# Mutating a nanobody against the BRCT domain of a DNA ligase

The target was the BRCT domain of DNA ligase from Anaplasma phagocytophilum.

Target sequence: ETASPISGKTIVFTGVLEDMSRNEAAKYAETLGAKVGNTVTTKTDILVAGSNSGSKLDTARKLGIQVMNESEWKDLLKTVSNSE

Starting nanobody, numbered sequentially along the chain: EVQLVESGGGLVQPGGSLTLSCAASGFAFSLYIMAWYRQAPGKKRELVAGIDDKGNTLYMDSVKGRFTISRDNAKNSVYLQMNSLRAEDTAVYYCARVLRLTPNPNKVDHWGQGTLVTVSS

Folding the sequences together gives this model.
Amino acid sequence: ETASPISGKTIVFTGVLEDMSRNEAAKYAETLGAKVGNTVTTKTDILVAGSNSGSKLDTARKLGIQVMNESEWKDLLKTVSNSE
Amino acid sequence: EVQLVESGGGLVQPGGSLTLSCAASGFAFSLYIMAWYRQAPGKKRELVAGIDDKGNTLYMDSVKGRFTISRDNAKNSVYLQMNSLRAEDTAVYYCARVLRLTPNPNKVDHWGQGTLVTVSS
Repeated sequence: ETASPISGKTIVFTGVLEDMSRNEAAKYAETLGAKVGNTVTTKTDILVAGSNSGSKLDTARKLGIQVMNESEWKDLLKTVSNSE
Repeated sequence: EVQLVESGGGLVQPGGSLTLSCAASGFAFSLYIMAWYRQAPGKKRELVAGIDDKGNTLYMDSVKGRFTISRDNAKNSVYLQMNSLRAEDTAVYYCARVLRLTPNPNKVDHWGQGTLVTVSS
């Protein structure tokens, strides 16, 4: 429960993140009020794509889903932590 | 890296119009609230207008009816249309990214470099 850019949004993580595991990233997302999904669907709001992203990235692009790389994900986490 | 680049400032006579643009990069633009602030010489930086991720807008009282903020998420851009300009609108105008709309400039997480608007007869 936080006033963050991802509160109430459904996020999927894919690929390899350099600075955190996907499980760590999922926990951060849940702490910030997001729901973490395992597959990209029409209900997915955001895909966070690390390296070696596979078919989930292709699906997100086809569905017009907001894609975020790891640097943008880390910027979001930093921004929210600084606002408290 | 987050970048906000303003353009469109210049010299204009009272009653004139200008459109400011802000090109954003390095972040998921559509998720964030964007705002314009301005700073006149010797004055504190103040909120002018903001637009949230859903398109809801907020304006300071002195610019309501004269300024219009808008965004284009496909172009990662935010705009400020300024009409009926007055001498007191002279300031450096800054594009800003915020987590929530606020008159408090200390809550801004990223600033552009600014673009100068001079309204002079």

Every structure described here, and every gain, loss or lack of change in binding, was computed rather than measured.

## L58K and D109S

In the starting binder, Leu58 in CDR2 had no lasting contact with the target, while Asp109 in CDR3 rested against the target's helical Thr79. The double mutant looked like an improvement in predicted binding.

Lys58 also stayed off the target, and Ser109 only grazed Thr79. Both mutations made the binder more positive, which may have suited a target helix carrying Glu72 and Asp75, but neither was tested alone. This mutant became the parent.

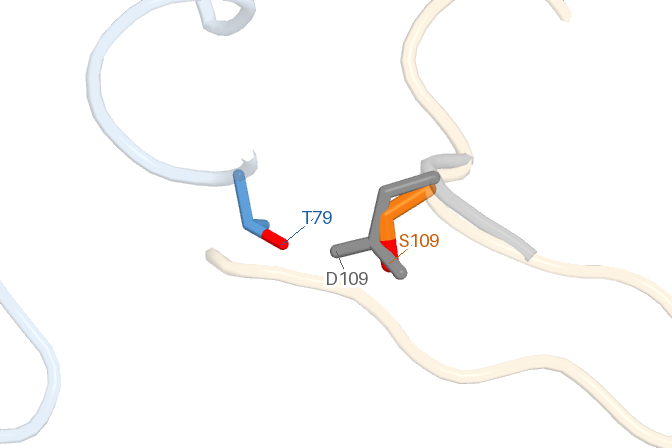
D109S beside target Thr79, with the old side chain gray, the new one orange and the target residue blue. Each close-up shows one of several predicted models, with close polar atoms joined by dashes; the text goes by what most predictions agree on, which may be fewer bonds.

## D53A and L99F

The binder's Asp53, in CDR2, brushed target Lys9, and its Leu99, in CDR3, lay against target Pro5 and Thr79. With these mutations, affinity was expected to fall sharply.

The mutant could not be placed reliably on the target. A rigid ring may have fitted poorly where leucine sat, or the lost negative charge near Lys9 may have mattered. The parent was kept.

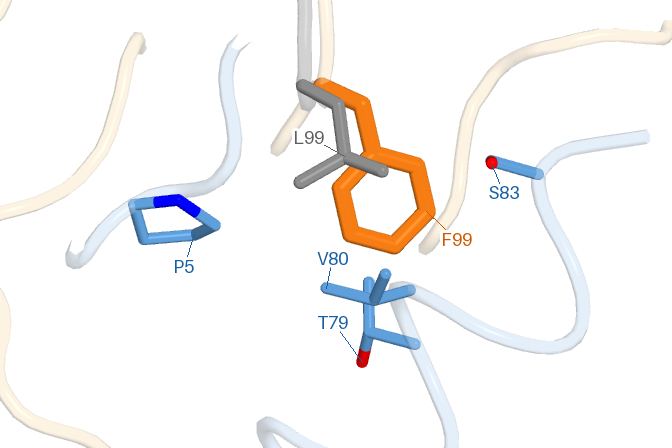
L99F laid onto the parent's pose, with target Pro5, Thr79, Val80 and Ser83.

## R100Y

Arg100, in the binder's CDR3, made no consistent contact with the target. Tyrosine left the modelled hold far looser than the parent's.

No trustworthy complex emerged, and the contacts did not explain why. Arginine may have contributed through its charge or by shaping the loop, and it was retained.

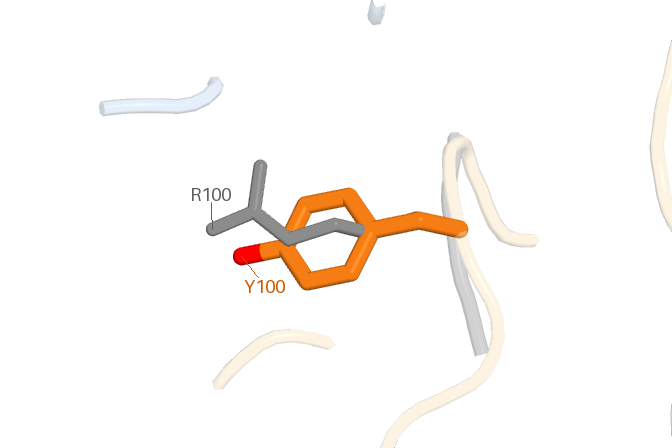
R100Y, with no target residue near enough to draw.

## I33A and P103D

Neither Ile33 in the binder's CDR1 nor Pro103 in its CDR3 steadily engaged the target. The predicted call on this pair was no real change in binding.

Neither replacement engaged it either, and binder Tyr32 lost its contact with target Pro5. That contact was perhaps dispensable here, or its loss was offset. The mutations were not carried forward.

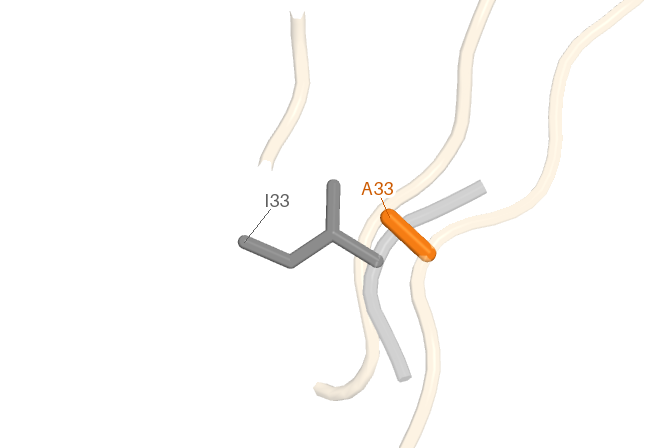
I33A, with no target residue within drawing range.

## F27S

Phe27, in the binder's CDR1, made only glancing contact with Glu72 and Asp75 on the target helix. Honestly, the serine mutant looked like a big step backward in the prediction.

Its position on the target was uncertain. Since phenylalanine touched so little, its ring may have served mainly to brace CDR1, which a small polar side chain could hardly do. Phe27 stayed.

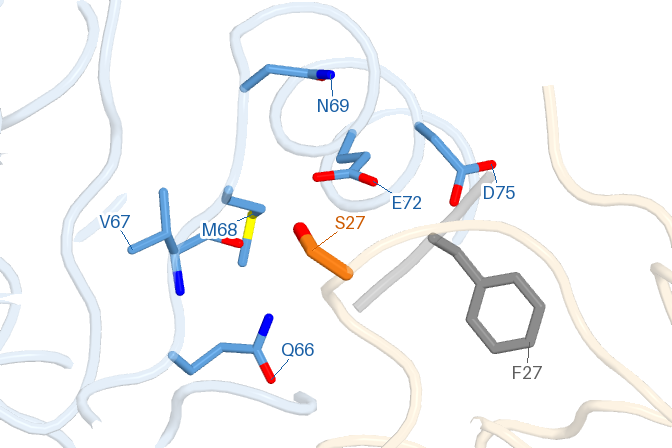
F27S overlaid on the parent's pose, with target residues including Met68, Glu72 and Asp75.

## A28M

Ala28, in the binder's CDR1, sat against the target's loop residues Gln66 and Met68. With methionine there, affinity was predicted to rise greatly.

Met28 kept those neighbors and also reached target Val67 and the strand residue Ile46, while binder Leu31 lost touch with target Lys9. The long, flexible, nonpolar side chain probably covered a largely hydrophobic patch that alanine was too short to fill. This mutant became the parent, carrying A28M with L58K and D109S.

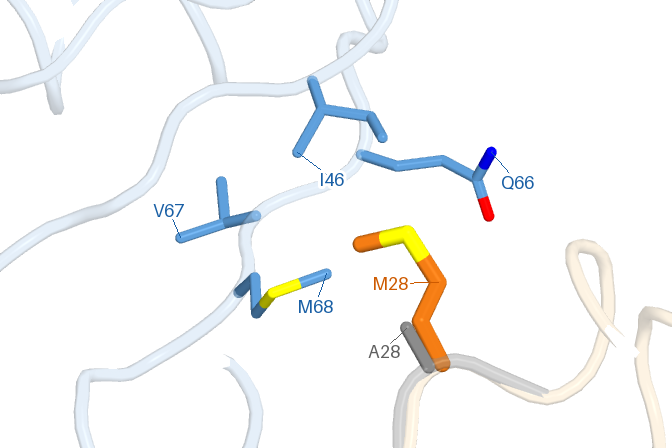
A28M among target Ile46, Gln66, Val67 and Met68.

## M28T and K58E

Binder Met28 lay across target Ile46, Gln66, Val67 and Met68, whereas binder Lys58 had no regular partner. The pair left the computed grip much looser than the parent's.

Thr28 retained only Gln66 and Met68, Glu58 stayed off the target, and binder Leu31 regained target Lys9. Threonine's shorter reach was a plausible cause, although the charge reversal could also have contributed. Neither mutation was kept.

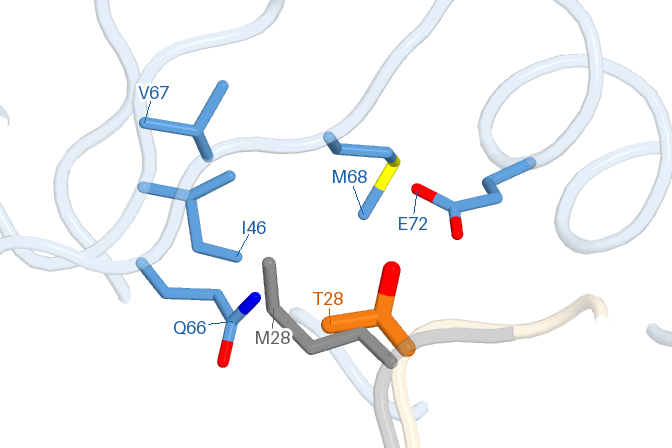
M28T with target Ile46, Gln66, Val67, Met68 and Glu72.

## M28A and Y32F

In the binder's CDR1, Met28 covered the target patch around Ile46, and Tyr32 leaned on target Pro5. The predicted call was greatly reduced binding.

No dependable binding arrangement was found. Returning to alanine presumably gave up methionine's packing, but earlier designs had docked with Ala28, so losing the tyrosine hydroxyl may have mattered too. The parent stood.

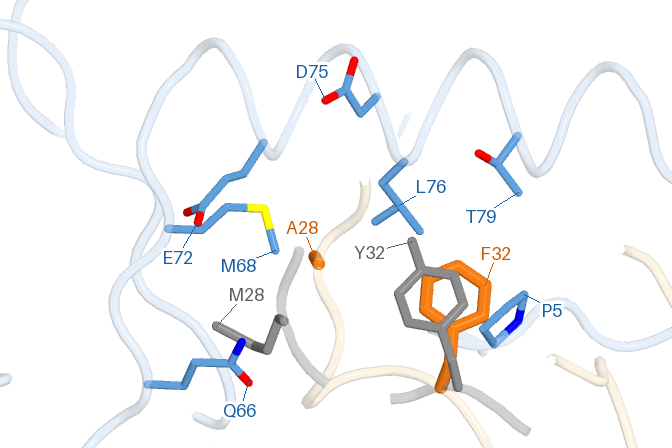
M28A and Y32F, with target residues including Pro5, Gln66, Met68 and Leu76.

## M28A and L99K

Binder Met28 met target Ile46 and the Gln66 to Met68 stretch, while binder Leu99 spanned target Pro5 and Thr79. This mutant looked like a major setback for predicted affinity.

Its placement was too uncertain to read contacts from. Shrinking one nonpolar side chain and exchanging the other for a charged one probably weakened both patches. Both mutations were dropped.

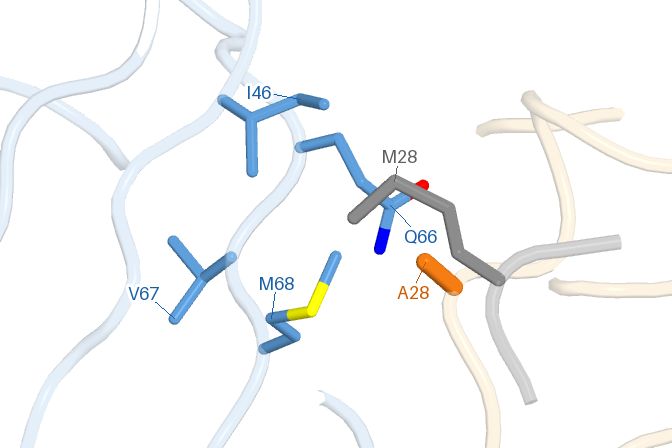
M28A beside target Ile46, Gln66, Val67 and Met68.

## M28T and H110R

Binder Met28 occupied the patch by target Ile46, and His110 in the binder's CDR3 skimmed target Asp75 and Thr79. With both changed, affinity was expected to decrease.

Thr28 lost Ile46 and Val67, kept Gln66 and Met68, and hydrogen-bonded to target Glu72. Arg110 found no stable partner. Target Lys9 gained packing from binder Leu31 and a salt bridge from binder Asp53. These additions apparently did not repay what was lost, and the parent remained.

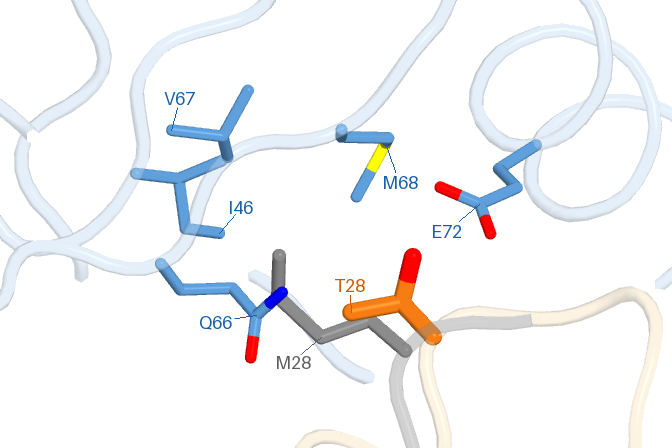
M28T near target Ile46, Gln66, Val67, Met68 and Glu72.

## M28N and L99W

The binder's Met28 rested on the target surface around Ile46 and Met68, and its Leu99 on Pro5 and Thr79. These mutations left the predicted hold far weaker.

The mutant settled into no convincing complex. Asparagine was probably too short and polar for its patch, and tryptophan may have been too bulky, but their effects could not be separated. Neither was adopted.

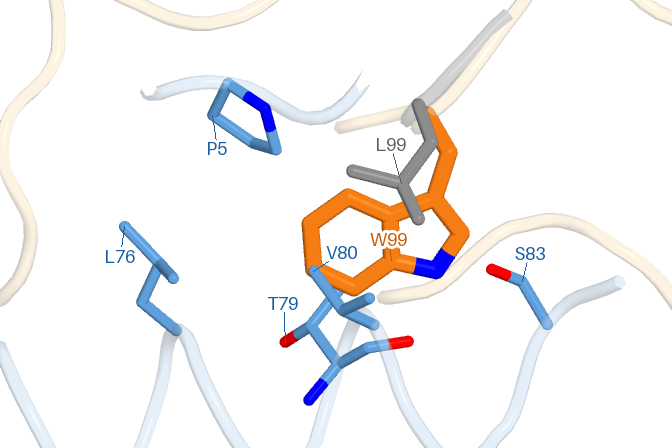
L99W superimposed on the parent's pose, with target Pro5, Leu76, Thr79, Val80 and Ser83.

## R97N

Arg97, in the binder's CDR3, formed a salt bridge with target Asp75 and a hydrogen bond to target Thr79. The computed verdict on asparagine was a severe loss of binding.

No reliable docking resulted. Neutral and much shorter, asparagine could not form the salt bridge and probably could not span these neighboring turns of the helix. Arg97 was kept as a likely anchor.

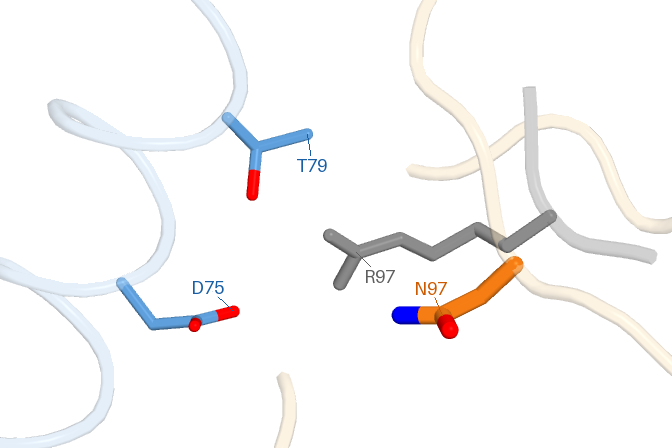
R97N facing target Asp75 and Thr79.

## G26A and F27L

In the binder's CDR1, Gly26 lightly touched target Glu72, and Phe27 grazed Glu72 and Asp75. Frankly, the mutant looked like a long step backward in modelled binding.

Its binding geometry was unresolved. Alanine may have restricted a backbone shape open to glycine, or leucine may have been a poor substitute for the flat ring. The parent was unchanged.

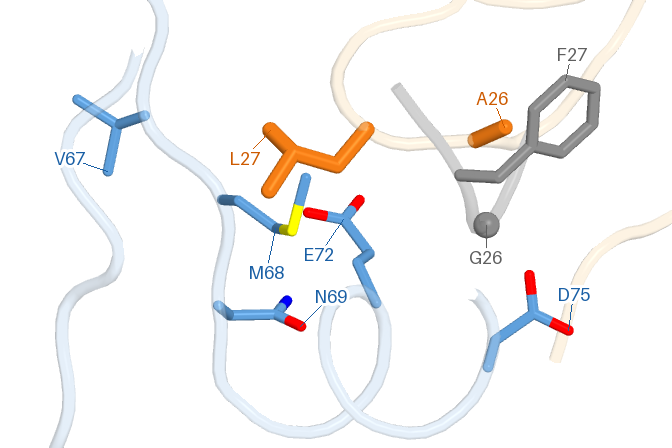
F27L and G26A laid onto the parent's pose, with target Val67, Met68, Asn69, Glu72 and Asp75.

## F27I

Binder Phe27, at the edge of target Glu72 and Asp75, was changed on its own. With isoleucine, affinity was predicted to drop steeply.

Ile27 brushed the same residues, while binder Val2 gained contact with target Asp75 and binder Leu31 with target Lys9. The contacts therefore did not explain the drop. Together with F27S, it suggested that the loop needed phenylalanine's shape and that hydrophobicity alone was insufficient. The mutation was discarded.

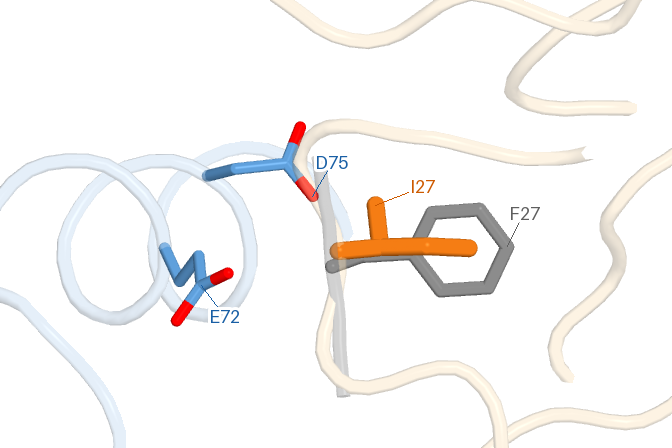
F27I next to target Glu72 and Asp75.

## L99W

Binder Leu99 sat against Pro5 on a target loop and Thr79 on the helix. Tryptophan alone left the modelled grip much looser than the parent's.

Trp99 kept those contacts, added target Ala3, Ser4 and Ser83, and hydrogen-bonded to Ser83, but binder Tyr32 came away from Pro5. The large ring may have disturbed the surrounding fit even while touching more of the target. Leu99 stayed.

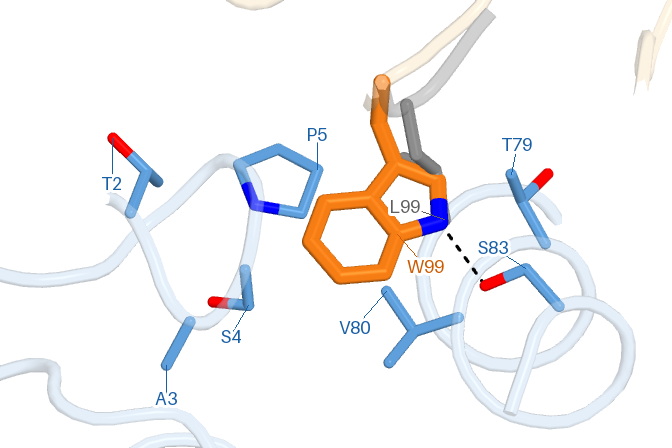
L99W among target Thr2, Ala3, Ser4, Pro5, Thr79, Val80 and Ser83.

## F27K and R97N

Binder Phe27 skirted target Glu72 and Asp75, while binder Arg97 bonded to Asp75 and Thr79. The predicted call was a large reduction in binding.

The complex could not be modelled with confidence. R97N alone had already done as much, so a lysine near the acidic helix evidently offered no rescue. The parent was retained.

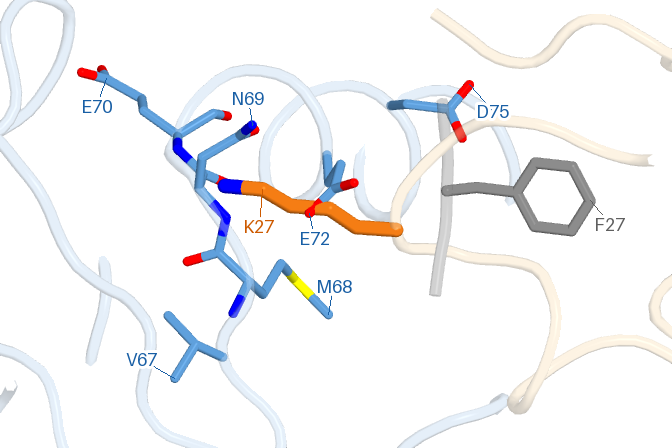
F27K overlaid on the parent's pose, with target residues including Glu70, Glu72 and Asp75.

## G26L and L99D

Binder Gly26 just reached target Glu72, and binder Leu99 pressed against target Pro5 and Thr79. In the prediction, this mutant looked far poorer than the parent.

It had no well-defined position on the target. Aspartate probably suited the nonpolar Pro5 ring badly, and leucine at position 26 may have strained CDR1, though neither was isolated. Both were set aside.

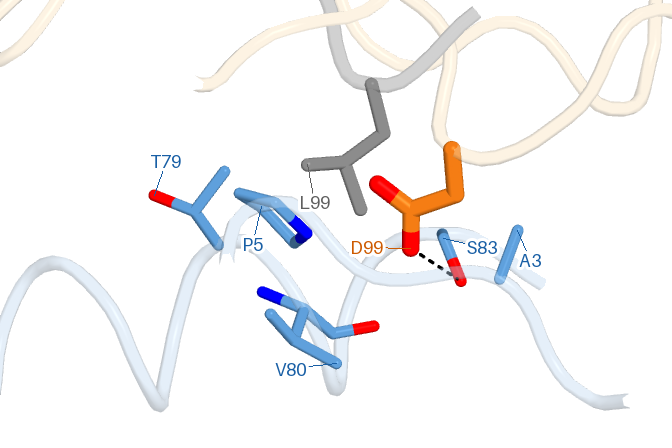
L99D with target Ala3, Pro5, Thr79, Val80 and Ser83.

## M28T

Binder Met28, in contact with target Ile46, Gln66, Val67 and Met68, was the only residue changed. With threonine, affinity was expected to decrease greatly.

Thr28 reached only Gln66 and Met68, and binder Leu31 returned to target Lys9. Threonine thus produced a large predicted loss without K58E, probably by uncovering Ile46 and Val67. The milder loss alongside H110R may have reflected that mutant's extra polar bonds. Met28 was kept.

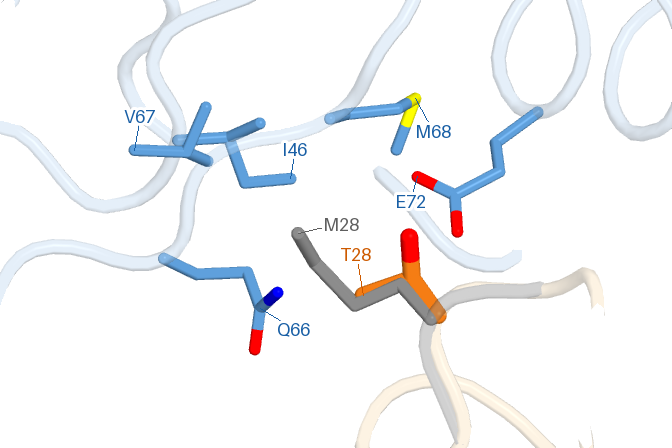
M28T against target Ile46, Gln66, Val67, Met68 and Glu72.

## The final design and what the target favored

The best design carried A28M, L58K and D109S. It was predicted to bind far better than the starting nanobody, with moderate confidence in its modelled interface.

Final sequence: EVQLVESGGGLVQPGGSLTLSCAASGFMFSLYIMAWYRQAPGKKRELVAGIDDKGNTKYMDSVKGRFTISRDNAKNSVYLQMNSLRAEDTAVYYCARVLRLTPNPNKVSHWGQGTLVTVSS

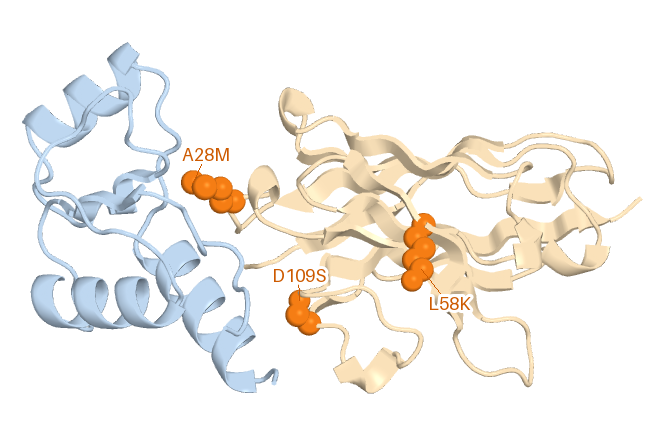
The final complex, with the target pale blue, the binder pale orange and the side chains changed by A28M, L58K and D109S as orange spheres.

In the binder's CDR1, the predictions favored a long nonpolar side chain at position 28, where methionine covered target Ile46 and the Gln66 to Met68 loop. Nearby, binder Ser30 hydrogen-bonded to target Gln66, Leu31 met Ile46 and Tyr32 met Pro5, although none of these was mutated alone. In CDR3, they favored the long, positive Arg97 against target Asp75 and Thr79, and the medium-sized, nonpolar Leu99 against Pro5 and Thr79. Lys58 and Ser109 were supported only as a pair.

The predictions argued against short or polar residues at binder position 28, asparagine at 97 and tryptophan at 99. Charged residues at 99 and replacements for Gly26 also fared badly, but only in double mutants. Keeping Phe27 and Arg100 was favored even though they had little or no contact with the target, and extra contacts alone did not ensure better predicted binding.